# Supplementary Note: Residue Replacements in a Helical Minibinder Against a Protease

## The starting design and how it sat on the target

The target was a protease, or possibly one domain of it, and the binder was a 93-residue helical minibinder. Both chains are numbered sequentially.

Target sequence: MELLCPAGNLPALKAAIENGADAVYIGLKDDTNARHFAGLNFTEKKLQEAVSFVHQHRRKLHIAINTFAHPDGYARWQRAVDMAAQLGADALILADIAMLEYASERYPHIERHVSVQASATNEEAIRFYHRNFDVARVVLPRVLSIHQVKQLARATPVPLEVFAFGSLCIMAEGRCYLSSYLTGESPNTVAPVRLPASYAGSKRRRGWNRVSTKC

Starting binder sequence: MKKDEKEIYSLLEKIIKKYKLDKESSKVLFNFIDSLFEFEKKMTKAQFKELKDLLKFYTKNKMSFYYLLSFIQFYKADGADVFKEKFYKAYKN

Structure prediction before any mutation:
Amino acid sequence: MELLCPAGNLPALKAAIENGADAVYIGLKDDTNARHFAGLNFTEKKLQEAVSFVHQHRRKLHIAINTFAHPDGYARWQRAVDMAAQLGADALILADIAMLEYASERYPHIERHVSVQASATNEEAIRFYHRNFDVARVVLPRVLSIHQVKQLARATPVPLEVFAFGSLCIMAEGRCYLSSYLTGESPNTVAPVRLPASYAGSKRRRGWNRVSTKC
Amino acid sequence: MKKDEKEIYSLLEKIIKKYKLDKESSKVLFNFIDSLFEFEKKMTKAQFKELKDLLKFYTKNKMSFYYLLSFIQFYKADGADVFKEKFYKAYKN
Repeated sequence: MELLCPAGNLPALKAAIENGADAVYIGLKDDTNARHFAGLNFTEKKLQEAVSFVHQHRRKLHIAINTFAHPDGYARWQRAVDMAAQLGADALILADIAMLEYASERYPHIERHVSVQASATNEEAIRFYHRNFDVARVVLPRVLSIHQVKQLARATPVPLEVFAFGSLCIMAEGRCYLSSYLTGESPNTVAPVRLPASYAGSKRRRGWNRVSTKC
Repeated sequence: MKKDEKEIYSLLEKIIKKYKLDKESSKVLFNFIDSLFEFEKKMTKAQFKELKDLLKFYTKNKMSFYYLLSFIQFYKADGADVFKEKFYKAYKN
């Protein structure tokens, strides 16, 4: 299991990595980012520093370019993809299909992760992204039930990422991995999944996430 | 309104044939269009005309199918007014 943390600035990124995040995901200070962290985000100089810090700690950095490209401005999204790739991003979080094509052709060695903004919520959508862009991961929206997530995990070979607590994400490896953190209950077979110590302050009282494993 | 929707789906069939889309790609295209009708709940006559003109453009011109899907994603996110402005600027210049 992989823990992914958002970071809105360099101090938050450093704190997340130092407290056990396996990866951090960040966005630029522009409209290529879905603005989930308005008033935060990274300049190009801060991105270079972020990549260096994360890699010095042997962790991963994902860069979100997860808005839909303006028809008169595809070049701006392409430049954002180019910059993220050249700076050494470990994955690109993309929603726009033209940018998925662009990144898959130009940077096939860098993982493409399908953003929640793409709403890839059914088996056929996930297969479309997989077959056309060889995506390494799909981020599912919070509105999907555990049952729906389990169905998708069984039906597709693509690893799924879910939101566990606010903006925190957990990547489920294998077809039986699911996360449920609020109740800790799965209707079937649930193996407890221990969160990293980085949750000790705010989540130790209630911070158990449970990952449902199919047996 | 149902007549306009039928005409849109007829244009989608032409696009499927032109690009020789497989089952998954065809399903994605239909799902994007279905979500536009559901998201807007009721499209005006002008909005239907704009969507028809876009789809007709893609049946006649040499363009990437992925750019068509990207335009549909943008339209869904920002609505018809922003889409029309951005689309015509991109293809009239």

The structures and the verdicts in this note are all computed; nothing here was measured in a laboratory.

In the modelled complex, three binder helices met the target. On helix 2, Glu24 and Lys27 formed salt bridges with the target's Arg131 and Glu124, while Val28 and Phe32 packed on its Phe128 and Ile97. Helix 4 ran across the middle. There Tyr66, Leu69 and Gln73 met Ile97, Ser70 hydrogen-bonded to Tyr74 and Asp96, and Phe71 and Phe74 lay over a loop containing Pro71. On helix 5, Lys86 and Lys89 formed salt bridges with Asp72, beside Ala90.

Each variant below was built on the baseline, meaning the best design up to that point.

## Glutamine 73 to histidine, lysine 89 to arginine

In the baseline, binder Gln73 packed on the target's Phe68 and Ile97, and its side chain hydrogen-bonded to the backbone of Ala95 and Ile97. Lys89 formed a salt bridge with Asp72. The replacements put an aromatic ring at 73 and a bulkier positive group at 89.

The result was a large predicted loss, and the baseline stayed in place. The model did not settle on a placement for this variant, so no new contacts could be read. Histidine differs from glutamine in shape and hydrogen-bonding groups, which may have cost the backbone contacts, but the two replacements were not separated.

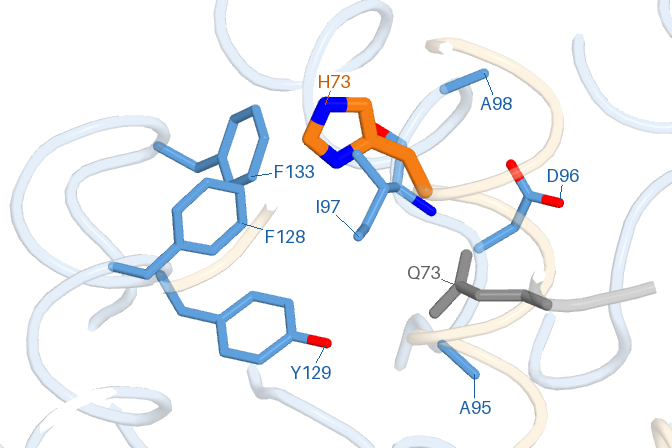
Binder glutamine 73 (gray) replaced by histidine (orange), laid onto the earlier pose, with target residues including Ala95, Ile97 and Phe128 in blue. Dashes in these pictures mark polar contacts in a single prediction; the text counts only contacts that most of the models share.

## Aspartate 22 to glutamate, lysine 89 to phenylalanine

Asp22, in the loop before helix 2, made only marginal contact with the target's Arg131. Glutamate kept its charge on a longer side chain. At 89, phenylalanine took the place of the lysine paired with Asp72.

This variant also brought a large predicted loss and was set aside. Its placement was again uncertain. Phenylalanine has no charge to pair with Asp72, a probable contributor, though the change at 22 came with it.

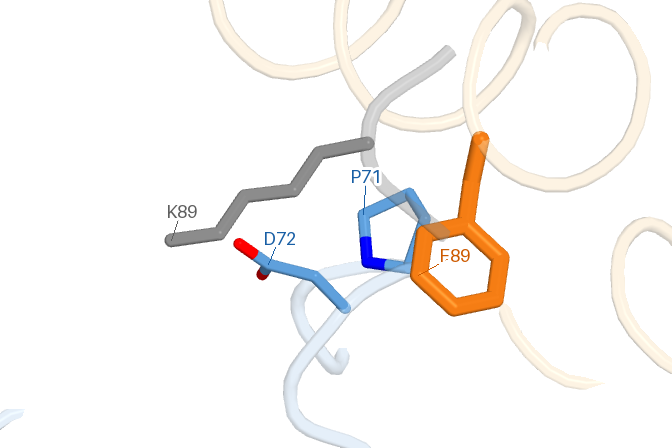
Lysine 89 replaced by phenylalanine, laid onto the earlier pose, beside target Pro71 and Asp72.

## Valine 28 to leucine, phenylalanine 71 to aspartate

Val28 packed on the target's Phe128, and Phe71 on its Pro71 and Tyr74. Leucine was a modest enlargement of one nonpolar side chain; aspartate exchanged an aromatic ring for a small charged group.

A large predicted loss followed, leaving the baseline unchanged. With no dependable pose for the variant, the contacts could not show which replacement mattered.

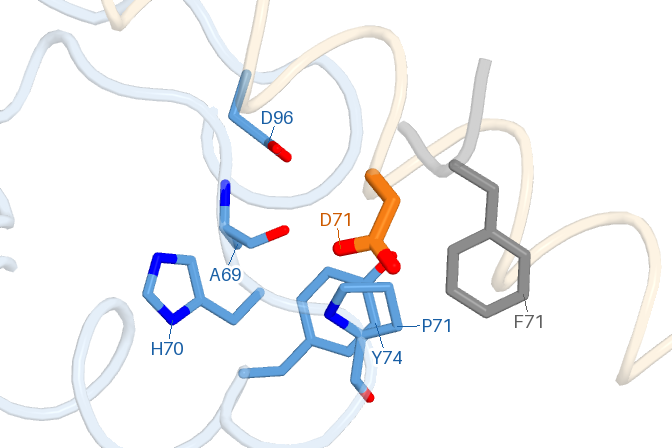
Phenylalanine 71 replaced by aspartate, laid onto the earlier pose, near target His70, Pro71 and Tyr74.

## Lysine 86 to serine, alanine 90 to valine

Both positions lie on helix 5. Lys86 packed on the target's Pro71 and Asp72 and formed a salt bridge with Asp72; Ala90 packed on the same two residues. Serine gave up the positive charge, while valine added nonpolar bulk.

The pair produced a plain predicted gain and became the new baseline. Ser86 still packed on Pro71, and Val90 kept both of its predecessor's contacts. Lys89 remained paired with Asp72, which may be why the charge at 86 could be spared.

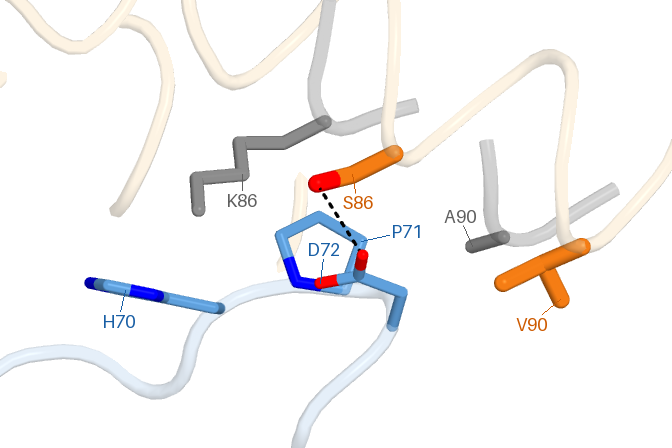
Lysine 86 replaced by serine and alanine 90 by valine, beside target His70, Pro71 and Asp72.

## Tyrosine 67 to isoleucine, phenylalanine 71 to tryptophan

Binder Tyr67 packed on the target's Tyr74 and Ala98, and Phe71 now packed on Pro71. The replacements swapped an aromatic side chain for a branched aliphatic one at 67 and enlarged the ring at 71.

The model returned a large predicted loss, so neither replacement was kept. It could not place the variant reliably. Tryptophan's extra size may have been hard to fit, but isoleucine changed the same helix and the cause stayed open.

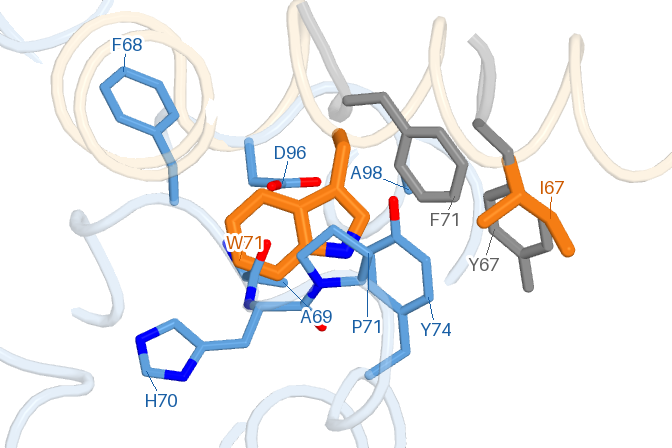
Tyrosine 67 replaced by isoleucine and phenylalanine 71 by tryptophan, laid onto the earlier pose, near target Pro71, Tyr74 and Ala98.

## Glutamate 24 to aspartate, serine 70 to proline

Glu24 packed on the target's Arg131 and formed a salt bridge with it. Ser70, midway along helix 4, hydrogen-bonded to Tyr74 and Asp96. Aspartate retained the negative charge on a shorter side chain, whereas proline removed the hydroxyl.

The outcome was a large predicted loss, and the baseline carried on. No trustworthy pose emerged. Proline tends to disrupt the middle of a helix and cannot replace serine's side-chain hydrogen bonds, so it is a likely contributor, though not an isolated one.

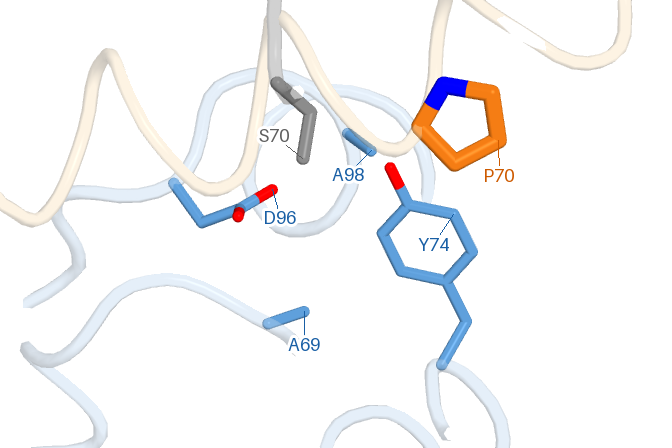
Serine 70 replaced by proline, laid onto the earlier pose, near target Tyr74, Asp96 and Ala98.

## Lysine 89 to arginine, valine 90 to tryptophan

Lys89 held its salt bridge with the target's Asp72, and the recently introduced Val90 packed on Pro71 and Asp72. Arginine preserved the positive charge; tryptophan was far larger than valine.

Together they gave a large predicted loss and were dropped. The model offered no firm placement. Tryptophan's bulk may have been too much beside Pro71 and Asp72, but the arginine changed at the same time.

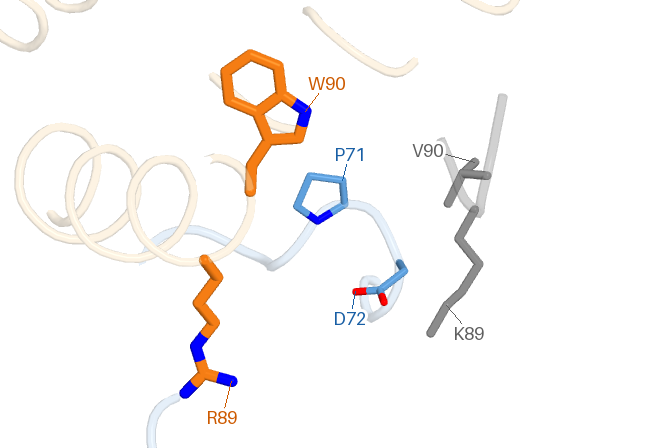
Lysine 89 replaced by arginine and valine 90 by tryptophan, laid onto the earlier pose, beside target Pro71 and Asp72.

## Serine 25 to phenylalanine, phenylalanine 65 to leucine, serine 70 to glycine, glutamine 73 to arginine

Ser25 and Phe65 both packed on the target's Phe128. Ser70 supplied hydrogen bonds to Tyr74 and Asp96, and Gln73 those to the backbone of Ala95 and Ile97.

This combination met a large predicted loss; the baseline was retained. Its pose was too uncertain to interpret. Glycine has no side chain with which to replace serine's hydrogen bonds, one plausible cost among four simultaneous changes.

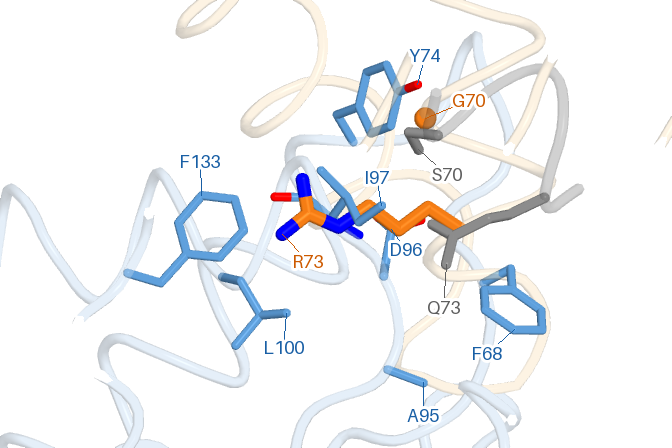
Serine 70 replaced by glycine and glutamine 73 by arginine, laid onto the earlier pose, near target Tyr74, Ala95, Asp96 and Ile97.

## Tyrosine 66 to phenylalanine, aspartate 78 to tyrosine

Tyr66 packed on the target's Ile97, Glu101, Phe128, Asn132 and Phe133 and hydrogen-bonded to Asn132. Phenylalanine kept the ring without the hydroxyl. Asp78 of the binder had no steady contact.

The variant showed a plain predicted gain and took over as the baseline. Phe66 held all five packing contacts and lost only the hydrogen bond. Tyr78 just reached Phe68. Elsewhere, Ser64 gained a hydrogen bond to Glu101, binder Tyr67 gained one to the target's Gln78, and Phe83 packed on Pro71, while Ser25 left Phe128. The aromatic ring probably mattered more at 66 than the hydroxyl, though the change at 78 may have helped.

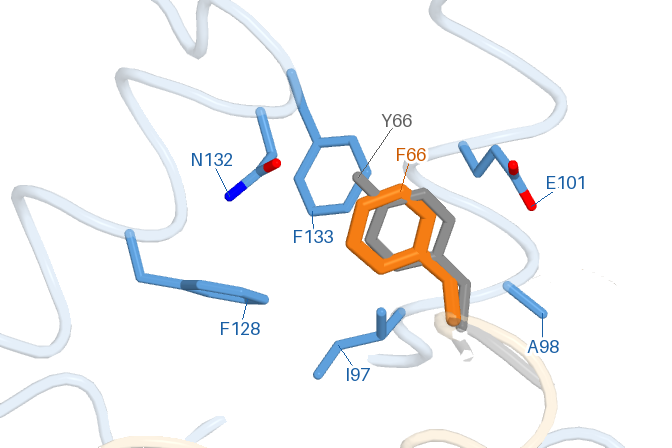
Tyrosine 66 replaced by phenylalanine among target Ile97, Glu101, Phe128, Asn132 and Phe133.

## Glutamate 24 to phenylalanine, phenylalanine 32 to serine, phenylalanine 66 to leucine, phenylalanine 71 to methionine

Glu24 packed on the target's Arg131, Phe32 on Ile97, and Phe71 on Pro71 and Tyr74. Phe66 occupied the five-residue patch just described. One replacement introduced an aromatic ring and three removed one.

A large predicted loss resulted, and nothing was carried forward. Phe24 packed more widely, on Glu124, Arg127, Phe128 and Arg131. Against that, Ser32 lost steady contact, Leu66 no longer met Asn132, and Met71 no longer met Tyr74. Lys27 also lost its salt bridge with Glu124. Serine is small and polar, so losing nonpolar packing on Ile97 may have been part of the cost.

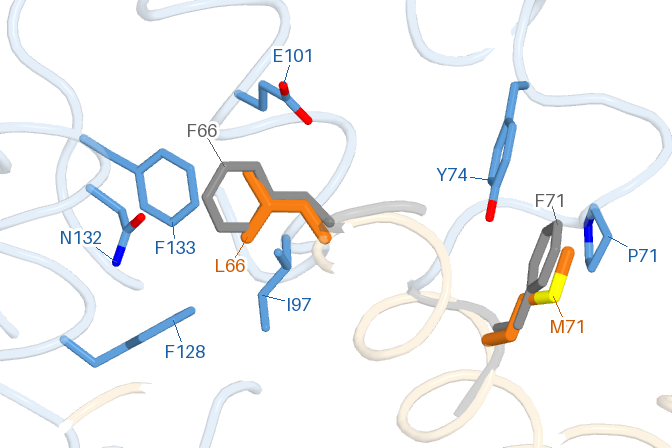
Phenylalanine 66 replaced by leucine and phenylalanine 71 by methionine, near target Pro71, Tyr74, Ile97 and Phe128.

## Glutamate 24 to tryptophan, leucine 69 to lysine

Glu24 packed on the target's Arg131. Leu69, facing the target from helix 4, packed on Ile97 and Phe128. The first replacement removed a negative charge and the second introduced a positive one.

The prediction was a large loss, so the baseline remained. No clear pose was available. A charged lysine suits the nonpolar surface of Ile97 and Phe128 poorly, a reasonable but unisolated explanation.

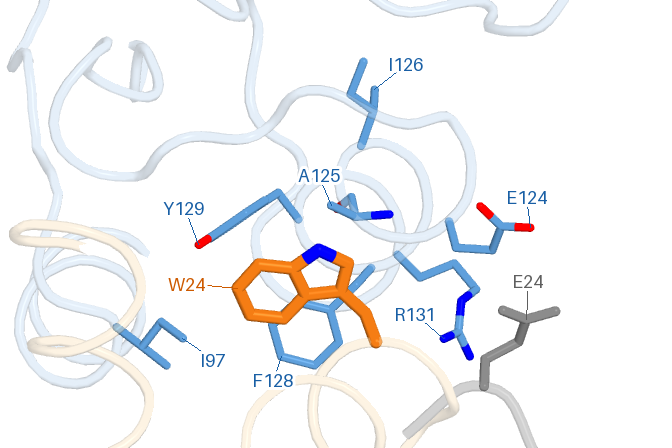
Glutamate 24 replaced by tryptophan, laid onto the earlier pose, near target Glu124, Phe128 and Arg131.

## Tyrosine 67 to lysine, tyrosine 75 to tryptophan, glutamate 85 to lysine, valine 90 to alanine

Tyr67 packed on the target's Tyr74 and Ala98 and hydrogen-bonded to Gln78. Tyr75 and Glu85 had no steady target contact, and Val90 packed on Asp72.

Here came a large predicted gain, and all four replacements entered the baseline. Lys67 kept only its packing on Tyr74. Ala90 still packed on Asp72, and neither Trp75 nor Lys85 touched the target steadily. Glu24 and Ser25 now packed on Phe128, while Glu24 stopped packing on Arg131 and Phe87 left Pro71. These modest shifts do not explain the size of the gain.

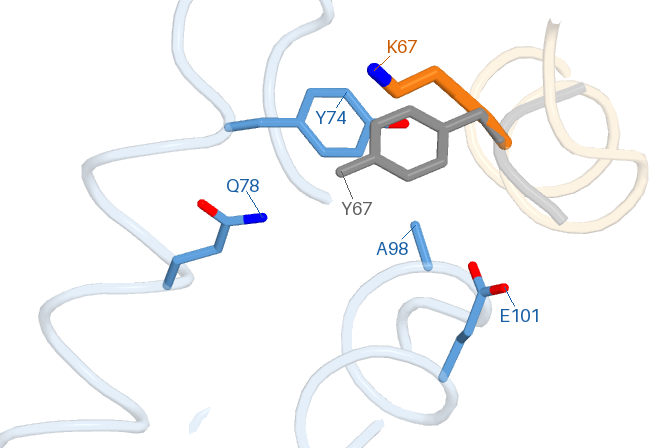
Tyrosine 67 replaced by lysine near target Tyr74, Gln78, Ala98 and Glu101.

## Phenylalanine 71 to serine, phenylalanine 74 to histidine

Phe71 packed on the target's Pro71 and Tyr74, and Phe74 on Phe68, Ala69, His70 and Pro71. Both replacements were smaller and more polar.

There was no clear predicted gain or loss, and the baseline was kept. Ser71 only grazed its old partners. His74 retained His70 and Pro71, adding a hydrogen bond to His70. Tyr78 packed on Phe68 and hydrogen-bonded to its backbone, and Ala90 reached Pro71, but Glu24 and Ser25 left Phe128. The new contacts may have offset the lost packing.

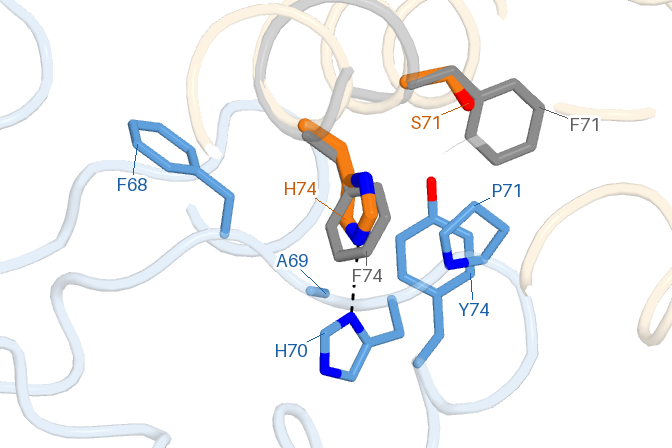
Phenylalanine 71 replaced by serine and phenylalanine 74 by histidine, near target Phe68, His70, Pro71 and Tyr74.

## Serine 70 to tyrosine, serine 86 to aspartate, phenylalanine 87 to tryptophan, alanine 90 to glycine

Ser70 hydrogen-bonded to the target's Tyr74 and Asp96. Ser86 packed on Pro71 and hydrogen-bonded to Asp72, including its backbone. Phe87 was marginal at Pro71, and Ala90 packed on Asp72.

The group suffered a large predicted loss and was discarded. The binder shifted on the target. Tyr70 hydrogen-bonded to the backbone of Ala69 instead, Asp86 and Gly90 had no steady contact, and Trp87 remained marginal. Asp86 would bring negative charge towards the target's Asp72, a likely source of repulsion.

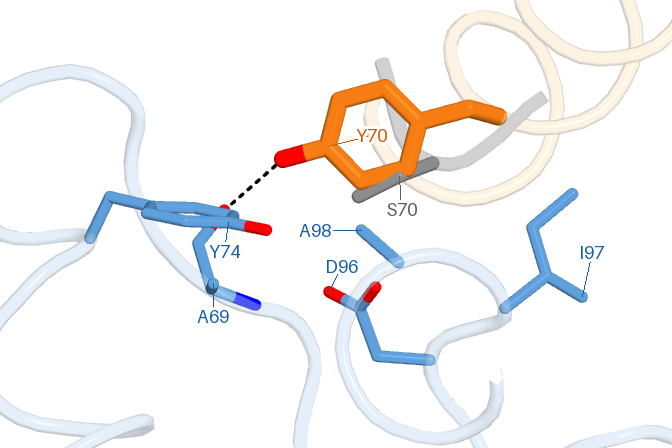
Serine 70 replaced by tyrosine near target Ala69, Tyr74, Asp96 and Ala98.

## Valine 28 to isoleucine, asparagine 31 to aspartate, phenylalanine 71 to aspartate, alanine 90 to lysine

Val28 packed on the target's Phe128, Asn31 lay at the margin near Asn122, Phe71 packed on Pro71 and Tyr74, and Ala90 packed on Asp72.

The score was essentially unmoved, with neither a predicted gain nor a loss to speak of, so the baseline stood. Ile28 added contact with Glu124, and Lys90 packed on both Pro71 and Asp72. Asp71 was marginal, and Asp31 sat near the like-charged Glu124. Glu24 formed a salt bridge with Arg127 but left Phe128. Favorable and unfavorable changes may have balanced.

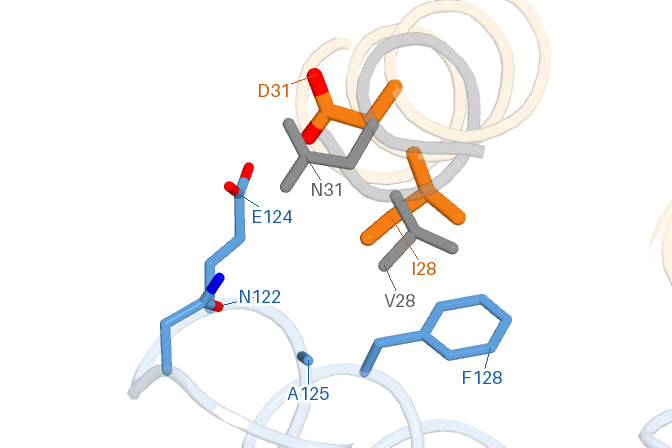
Valine 28 replaced by isoleucine and asparagine 31 by aspartate, near target Asn122, Glu124 and Phe128.

## Phenylalanine 32 to methionine, serine 64 to aspartate, serine 70 to leucine, phenylalanine 74 to tyrosine

Phe32 packed on the target's Ile97, Ser64 hydrogen-bonded to Glu101, Ser70 bonded to Tyr74 and Asp96, and Phe74 packed across Phe68 to Pro71.

A large predicted loss ruled the variant out, again without a settled pose. Leucine cannot make serine's side-chain hydrogen bonds, and Asp64 would place negative charge near Glu101; either could have contributed.

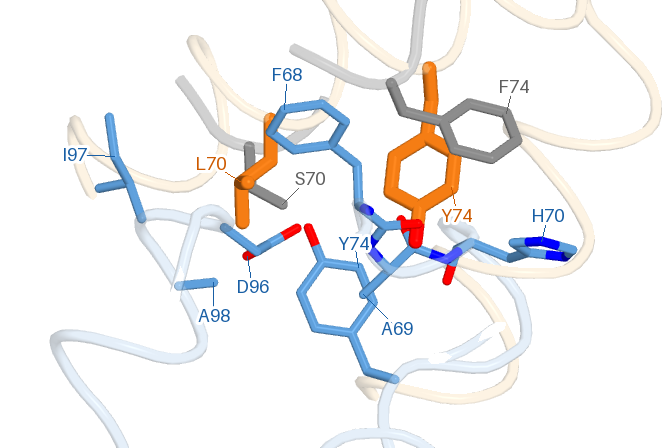
Serine 70 replaced by leucine and phenylalanine 74 by tyrosine, laid onto the earlier pose, near target His70, Tyr74, Asp96 and Ile97.

## Lysine 27 to arginine, valine 28 to tyrosine, phenylalanine 32 to tyrosine, serine 70 to threonine

Lys27 packed on the target's Glu124, Val28 on Phe128 and Phe32 on Ile97, while Ser70 bonded to Tyr74 and Asp96. Each replacement kept some feature of the original: charge, ring or hydroxyl.

Even so, the predicted loss was large, and the baseline was unchanged. Arg27 gained a salt bridge with Glu124, and Tyr28 added Ala125. However, Tyr32 lost steady contact, and Thr70 kept its hydrogen bond to Tyr74 but not to Asp96. Those losses may have outweighed the gains.

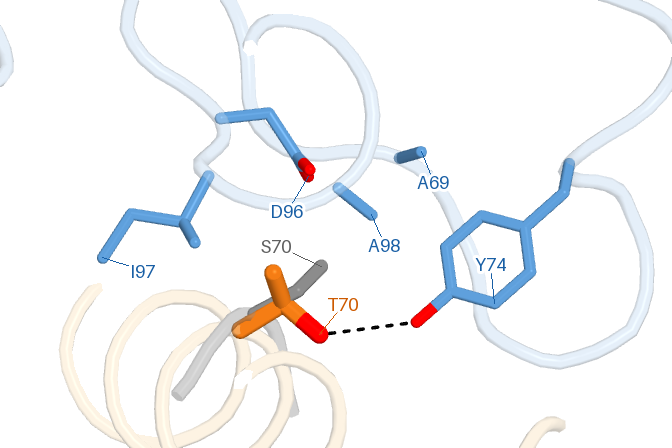
Serine 70 replaced by threonine near target Ala69, Tyr74, Asp96 and Ala98.

## The final design

The best design was the one reached with lysine at 67, tryptophan at 75, lysine at 85 and alanine at 90. It also carried Phe66, Tyr78 and Ser86, and was a large predicted gain over the start.

Final binder sequence: MKKDEKEIYSLLEKIIKKYKLDKESSKVLFNFIDSLFEFEKKMTKAQFKELKDLLKFYTKNKMSFFKLLSFIQFWKAYGADVFKKSFYKAYKN

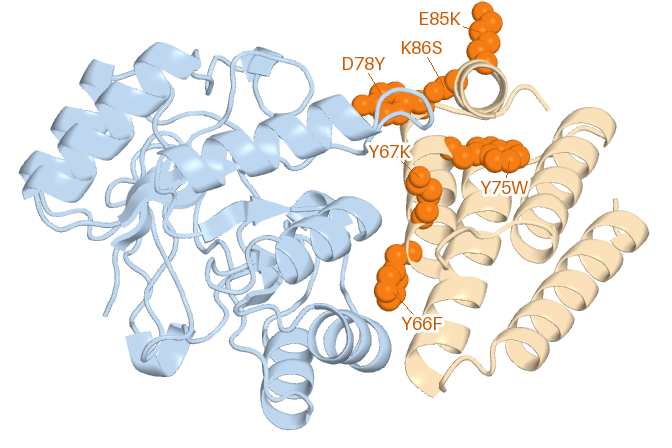
The final complex, with the target in pale blue, the binder in pale orange and side chains that differ from the start as orange spheres.

## What this target wants from a binder

The predictions favored a nonpolar core facing the target's Ile97 and Phe128, built from Val28, Phe32, Phe66 and Leu69. Phenylalanine served well at 66. Every set that changed Phe32 or Leu69 lost, while isoleucine at 28 was tolerated. Near Pro71, Phe71 and Phe74 made broad contacts, yet polar replacements there were sometimes neutral, so these positions looked less strict.

Polar contacts framed that core. Ser70 is best kept: proline, glycine, tyrosine, leucine and threonine all appeared in losing sets, though never alone. The same caution supports Gln73, with its hydrogen bonds to the target's backbone, and Glu24, close to Arg127 and Arg131.

At Asp72, the predictions favored Lys89 with a small serine at 86. Position 90 accepted alanine, valine or lysine in sets that did not lose, while tryptophan and glycine appeared only in losing ones. Negative charge facing Asp72, or positive charge against Ile97 and Phe128, is best avoided. Positions 67, 75 and 85 deserve attention too, since their joint change accompanied a large predicted gain that the contacts did not explain.